# Molecular recognition of a thioredoxin-like domain by a minibinder

The binder covered a helical face and neighbouring loops on a thioredoxin-like fold domain-containing protein from Candidatus Altarchaeota. The helical face was largely hydrophobic, with polar and acidic groups along its edges.

Target sequence: MVKLILYTGTNCPKCPAAHEIVEEVANELGLVYDRDYVVKNIDEEEVMIEALQYQIASTPAIVINDEAVFIAEVPTKEELLDKLKN

Starting binder, 74 residues: MSKEEKKEEGRRAYEKAKRVFEKNGVELEELDMTKEEFIEAFEEKLEENNEGLSESSFAIEMYLAYLEAQKENQ

In silico complex, binder last:
Amino acid sequence: MVKLILYTGTNCPKCPAAHEIVEEVANELGLVYDRDYVVKNIDEEEVMIEALQYQIASTPAIVINDEAVFIAEVPTKEELLDKLKN
Amino acid sequence: MSKEEKKEEGRRAYEKAKRVFEKNGVELEELDMTKEEFIEAFEEKLEENNEGLSESSFAIEMYLAYLEAQKENQ
Repeated sequence: MVKLILYTGTNCPKCPAAHEIVEEVANELGLVYDRDYVVKNIDEEEVMIEALQYQIASTPAIVINDEAVFIAEVPTKEELLDKLKN
Repeated sequence: MSKEEKKEEGRRAYEKAKRVFEKNGVELEELDMTKEEFIEAFEEKLEENNEGLSESSFAIEMYLAYLEAQKENQ
């Protein structure tokens, strides 16, 4: 079972690229939005508090199965696929 | 982004920092920083490279910096 969260933010120039990579990978693996992955805006207060629990202080950030695996970077498609295989 | 917009964003970041600290049982006054100094630090960071600093990410960063300082004083 996969649980992926992409944290984005306001004025985040790297965030559109990270979002595109997540969508490409989700399409390839058949991941369903809101069931297997979600995109959240860190500037919403509840999201900010959630991201704090992962010690995320920069966007974009990707959490997979409760582990922050990419922070302040856009992974390659291959890097993201590799993280999802395990 | 105008000077006034950056300052207003800095004020929102300050209010979010208060909520982050309060959520963790800590008064924001324990961060040795006035409101004006906080806002100025936020504005300065925005001006450095304009790389998508957010109100929330800065608030979290300041709390994590506070925690690190507490470990050193332990």

All structures and outcomes here come from computation, and no affinity was measured.

Initially, the binder's first and third helices lay against target M48, I49 and L52, while binder K16, S54 and S56 hydrogen-bonded to target D43. Each candidate was made from, and compared with, the best design so far.

## E55P

The predicted effect of E55P was positive. Binder E55, at the start of the third helix, had placed a negative charge near target D43. Proline, which only grazed D43, probably relieved that repulsion and suited the helix's first turn. Binder L53 also gained a backbone hydrogen bond with target N11. The change was kept.

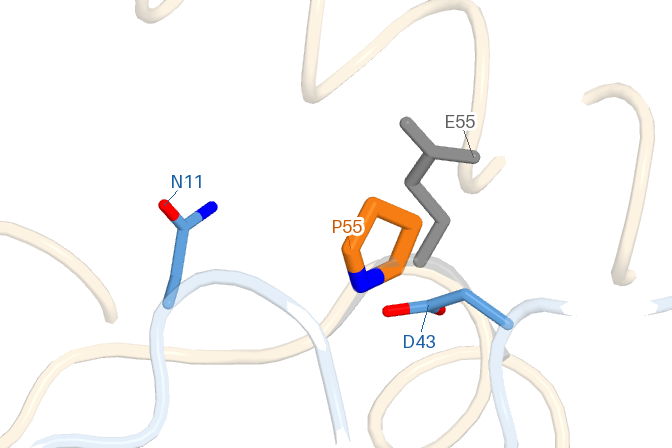
E55P near target N11 and D43, with the old side chain gray, the new one orange and target residues blue. These views use one predicted model apiece and draw its polar contacts as dashes; some don't hold up in repeat predictions, and the text doesn't count them.

## S56H

S56H was predicted to destabilize the complex greatly. In the third helix, serine had nestled against target I42, D43 and M48, hydrogen-bonding to the first two. Histidine gave no reliable model of the complex, suggesting too little room for a ring.

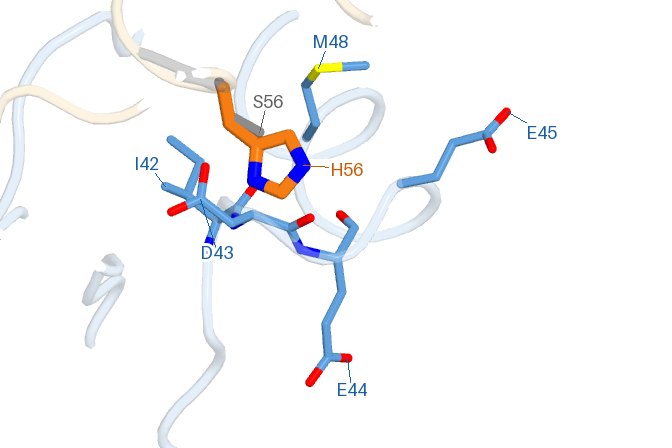
S56H laid onto the earlier pose, beside target I42, D43 and M48.

## S56A

For S56A, the predicted effect was roughly neutral. Alanine lost the hydroxyl's hydrogen bonds but retained the packing and its backbone bond to target D43. Small size apparently mattered more than polarity. Serine stayed.

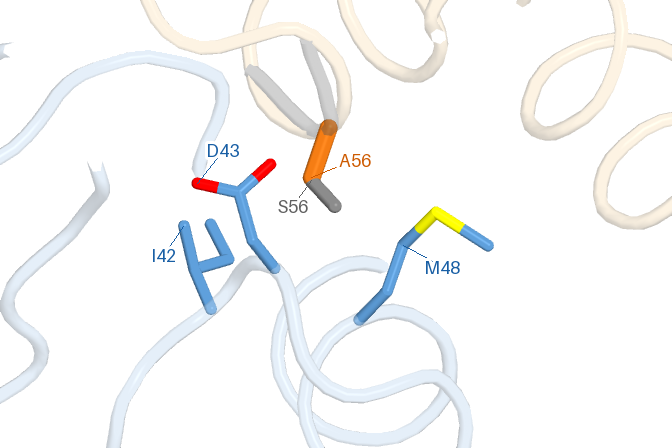
S56A with target I42, D43 and M48.

## E51G

E51G left predicted stability about the same and was not adopted. This binder loop glutamate had only brushed target N11 and P13, and glycine still brushed N11, so little contact was at stake.

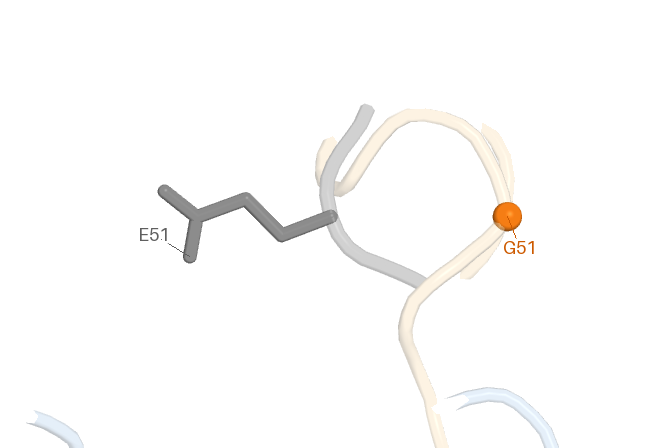
E51G, with the old binder laid onto the new pose and no target residue close enough to draw.

## L64H

L64H had a negative predicted effect. Like leucine, histidine packed from the third helix against target Q55. Binder S57 gained a hydrogen bond to target A57's backbone, but binder L53 lost its bond with target N11, and binder I60 lost contact with target I56. The polar ring may have shifted the helix.

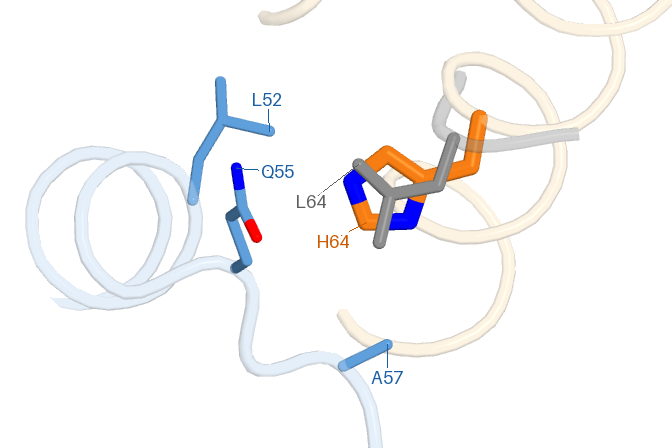
L64H among target L52, Q55 and A57.

## S56R, A59E and E61R

Together, S56R, A59E and E61R were predicted to destabilize the complex severely. No dependable arrangement emerged. In the third helix, A59 and E61 had barely reached target M48 and A57, respectively. Arginine in the close-fitting position 56 was a plausible cause, though it was not tested alone.

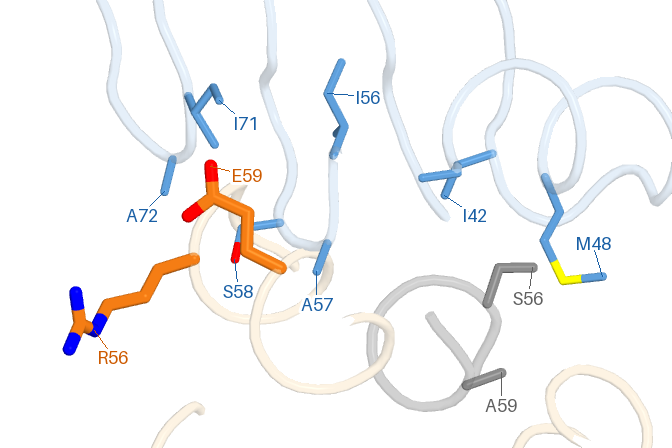
S56R and A59E laid onto the earlier pose, near target I42, M48 and A57.

## E61F

The predicted effect of E61F was strongly negative. Binder E61 had made only glancing contact with target A57, yet phenylalanine left the binder's placement uncertain. The contacts did not explain so large a loss.

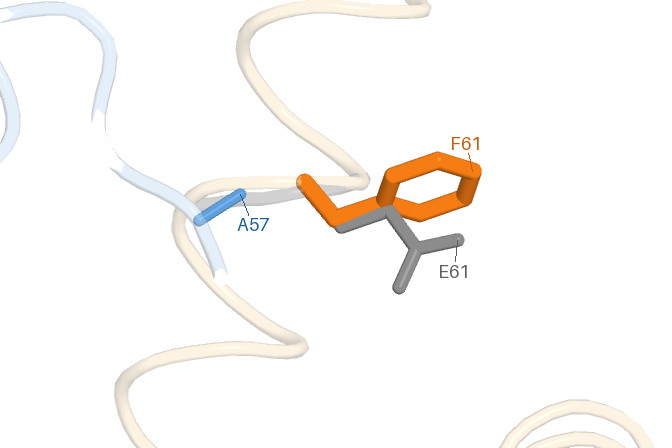
E61F beside target A57.

## L53D, P55F and Y63R

Combining L53D, P55F and Y63R had a large negative predicted effect. Binder L53 had bonded to target N11 through its backbone, P55 had skirted target D43, and Y63 had packed against target L52. No convincing complex was modelled, and the loss could not be assigned to any one change.

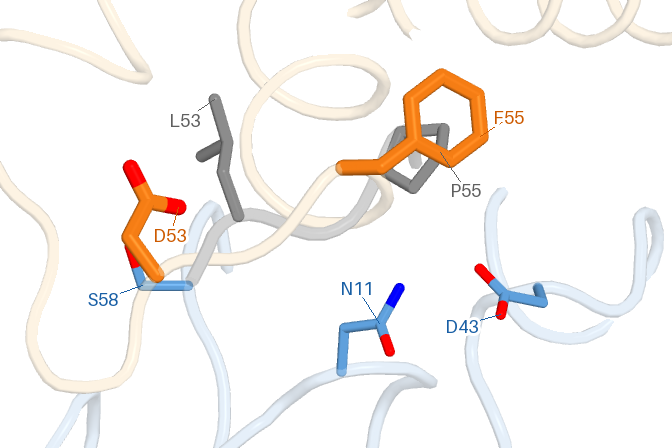
L53D and P55F with target N11, D43 and S58.

## S54K

S54K was predicted to destabilize the complex sharply. The serine, in the loop just before the third helix, had hydrogen-bonded to target D43. Lysine yielded no trustworthy pose despite its complementary charge, so this spot probably needed a short hydrogen-bond donor.

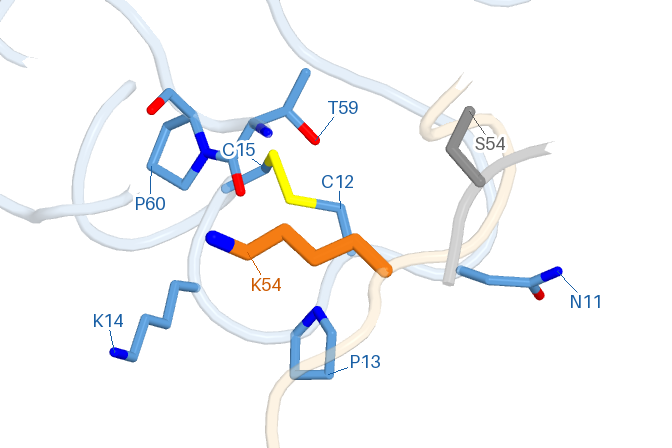
S54K laid onto the earlier pose, near target N11, C12, P13 and K14.

## L67R

L67R was predicted to stabilize the complex and was carried forward. Leucine, far along the third helix, had made no lasting target contact. Arginine hydrogen-bonded to target Q55, its length presumably letting it reach this polar edge.

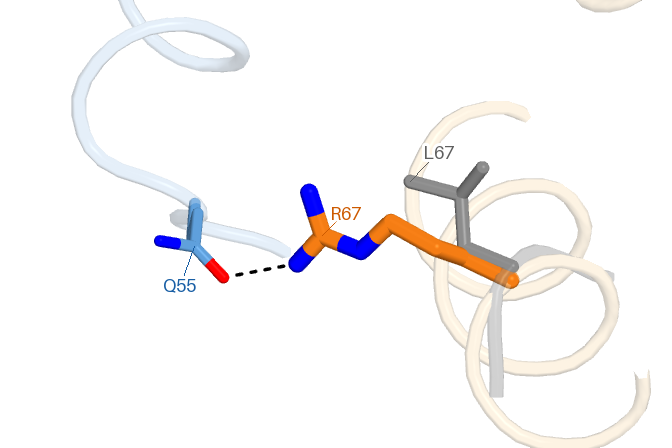
L67R with target Q55.

## I60T

With I60T, the predicted effect was strongly negative. Isoleucine had packed from the third helix against target M48, A51, L52, I56 and A57, whereas the smaller, polar threonine retained only A57. Binder V20 and L64 also lost packing against target L52 and Q55, respectively. Although binder S57 gained a bond to target A57's backbone, the interface appeared to have lost its hydrophobic anchor.

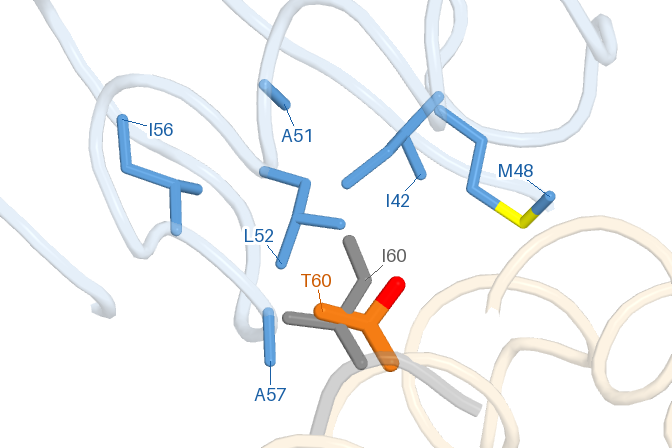
I60T among target M48, A51, L52, I56 and A57.

## P55L

P55L was predicted to destabilize the complex substantially. Where proline had grazed target D43, leucine's backbone hydrogen-bonded to it, and binder S57 bonded to target A57's backbone. However, binder I60 lost contact with target A51, and binder R67 its bond to target Q55. Proline's rigidity may have helped position the helix.

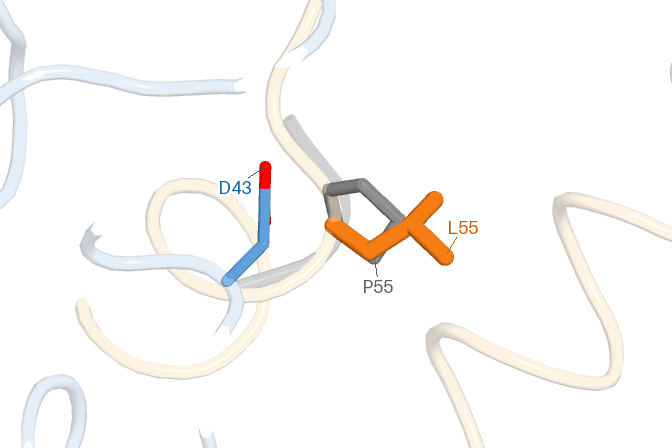
P55L beside target D43.

## K16P, E51A and L64R

The set K16P, E51A and L64R had a strongly negative predicted effect, leaving no credible pose. Binder K16 had bonded to target D43's backbone and packed against M48, E51 had brushed target N11, and L64 had rested on target Q55. Proline could have disrupted the first helix, but its role was not isolated.

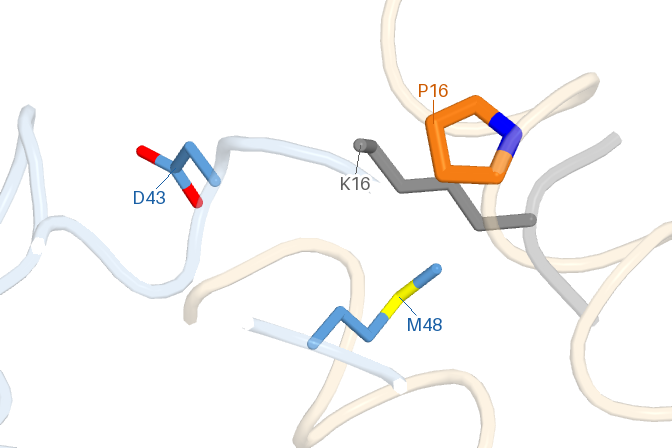
K16P with target D43 and M48.

## E51D and S57A

Paired, E51D and S57A were predicted to stabilize the complex, and both were kept. Binder D51 remained marginal, just touching target N11. In the third helix, alanine packed against target A57, which serine had only skimmed, and binder E9 gained a hydrogen bond to target N11. A methyl group may have suited the nonpolar spot, although neither change was tested separately.

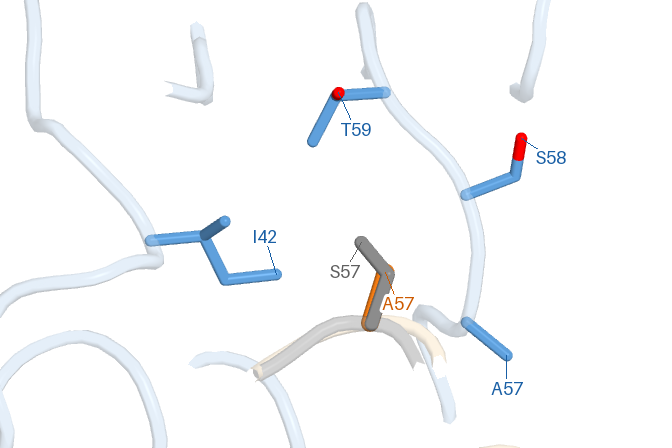
S57A with target I42, A57, S58 and T59.

## K23H and N24E

The predicted effect of K23H with N24E was positive, and the pair was retained. On the first helix, histidine preserved lysine's packing against target I49. Glutamate packed against target L52, which asparagine had scarcely reached. Its longer side chain may have covered more hydrophobic surface, but the credit belonged to the pair.

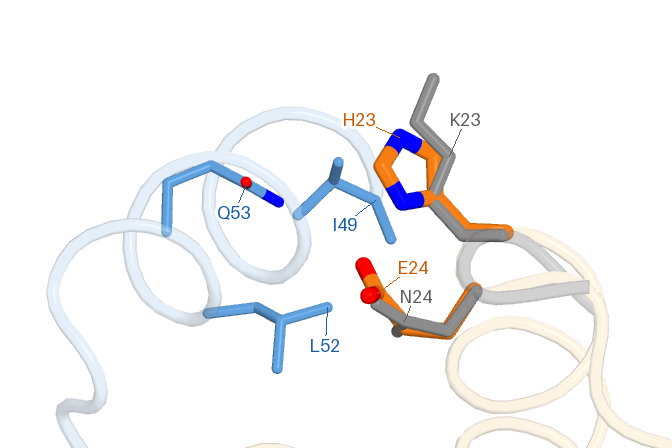
K23H and N24E with target I49, L52 and Q53.

## H23M, L53T and S56H

H23M, L53T and S56H were jointly predicted to destabilize the complex greatly. The original residues had contacted target I49, N11 and the site around D43, respectively, but the candidate could not be placed with confidence. S56H had been similarly damaging alone, so little could be learned about the other two.

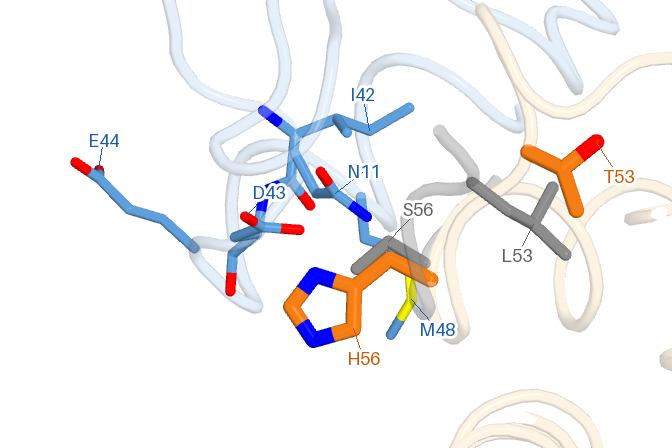
S56H and L53T near target N11, I42, D43 and M48.

## E48A, G52A and S56A

As a group, E48A, G52A and S56A had a positive predicted effect, and all were kept. Binder position 48, in the second helix, had no stable target contact either way. Binder A52 packed against target P13, which glycine had only brushed, while A56 retained serine's packing and backbone bond. Binder K16, L53 and P55 gained contacts with target D43, N11 and T10, respectively. Since S56A alone had been neutral, the new loop packing was a plausible but unproven explanation.

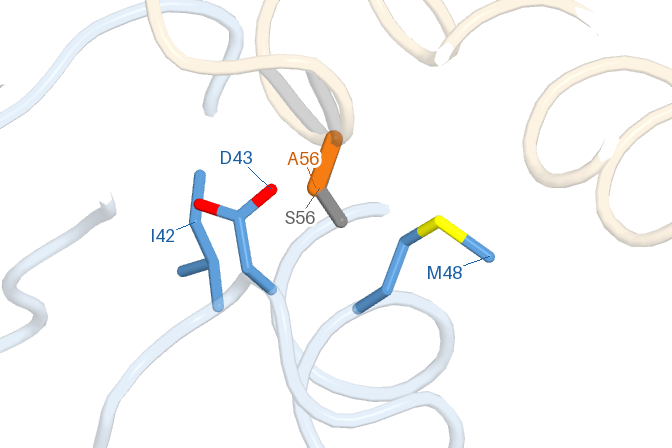
S56A against target I42, D43 and M48.

## V20L

V20L had essentially no predicted effect, so valine stayed. On the first helix, leucine added target I49 to valine's contacts with M48 and L52. Binder L64 also reached target L52, but binder R67 lost its bond to target Q55, perhaps cancelling the gains.

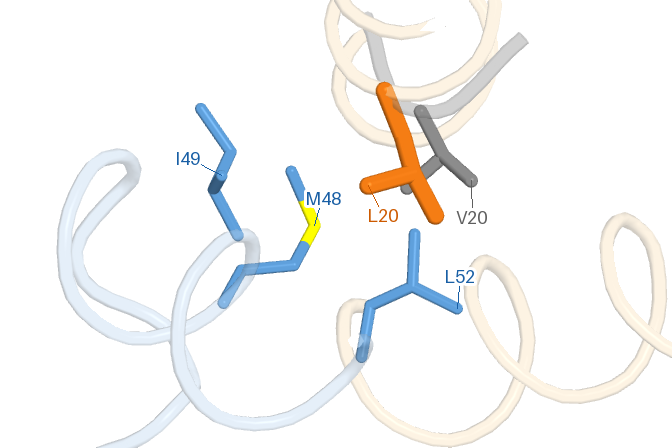
V20L with target M48, I49 and L52.

## What the predictions favored

The best design overall carried K23H, N24E, E48A, E51D, G52A, E55P, S56A, S57A and L67R. Its interface was modelled confidently and predicted to be far more favorable than the starting one.

Final binder: MSKEEKKEEGRRAYEKAKRVFEHEGVELEELDMTKEEFIEAFEEKLEANNDALSPAAFAIEMYLAYREAQKENQ

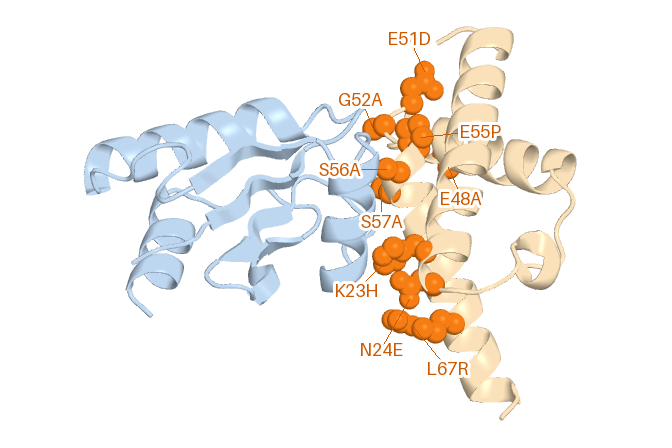
The final complex, with the target pale blue, the binder pale orange and side chains differing from the start as orange spheres.

The predictions favored a hydrophobic center, with binder I60 against the target patch spanning M48 to A57, flanked by V20, Y63 and L64. Position 20 accepted valine or leucine. Around target D43, they favored a short donor at binder position 54, proline at 55, and serine or alanine at 56. Binder K16 bonded to that aspartate's backbone, and R19 paired with target E45, though neither was tested alone.

At the edges, arginine at binder position 67 suited target Q55. Binder A52, A57, H23 and E24 packed against target P13, A57, I49 and L52, respectively, but were supported only in combinations. The predictions argued against bulk at binder positions 54 and 56, acid or leucine at 55, a smaller polar residue at 60, phenylalanine at 61 and histidine at 64.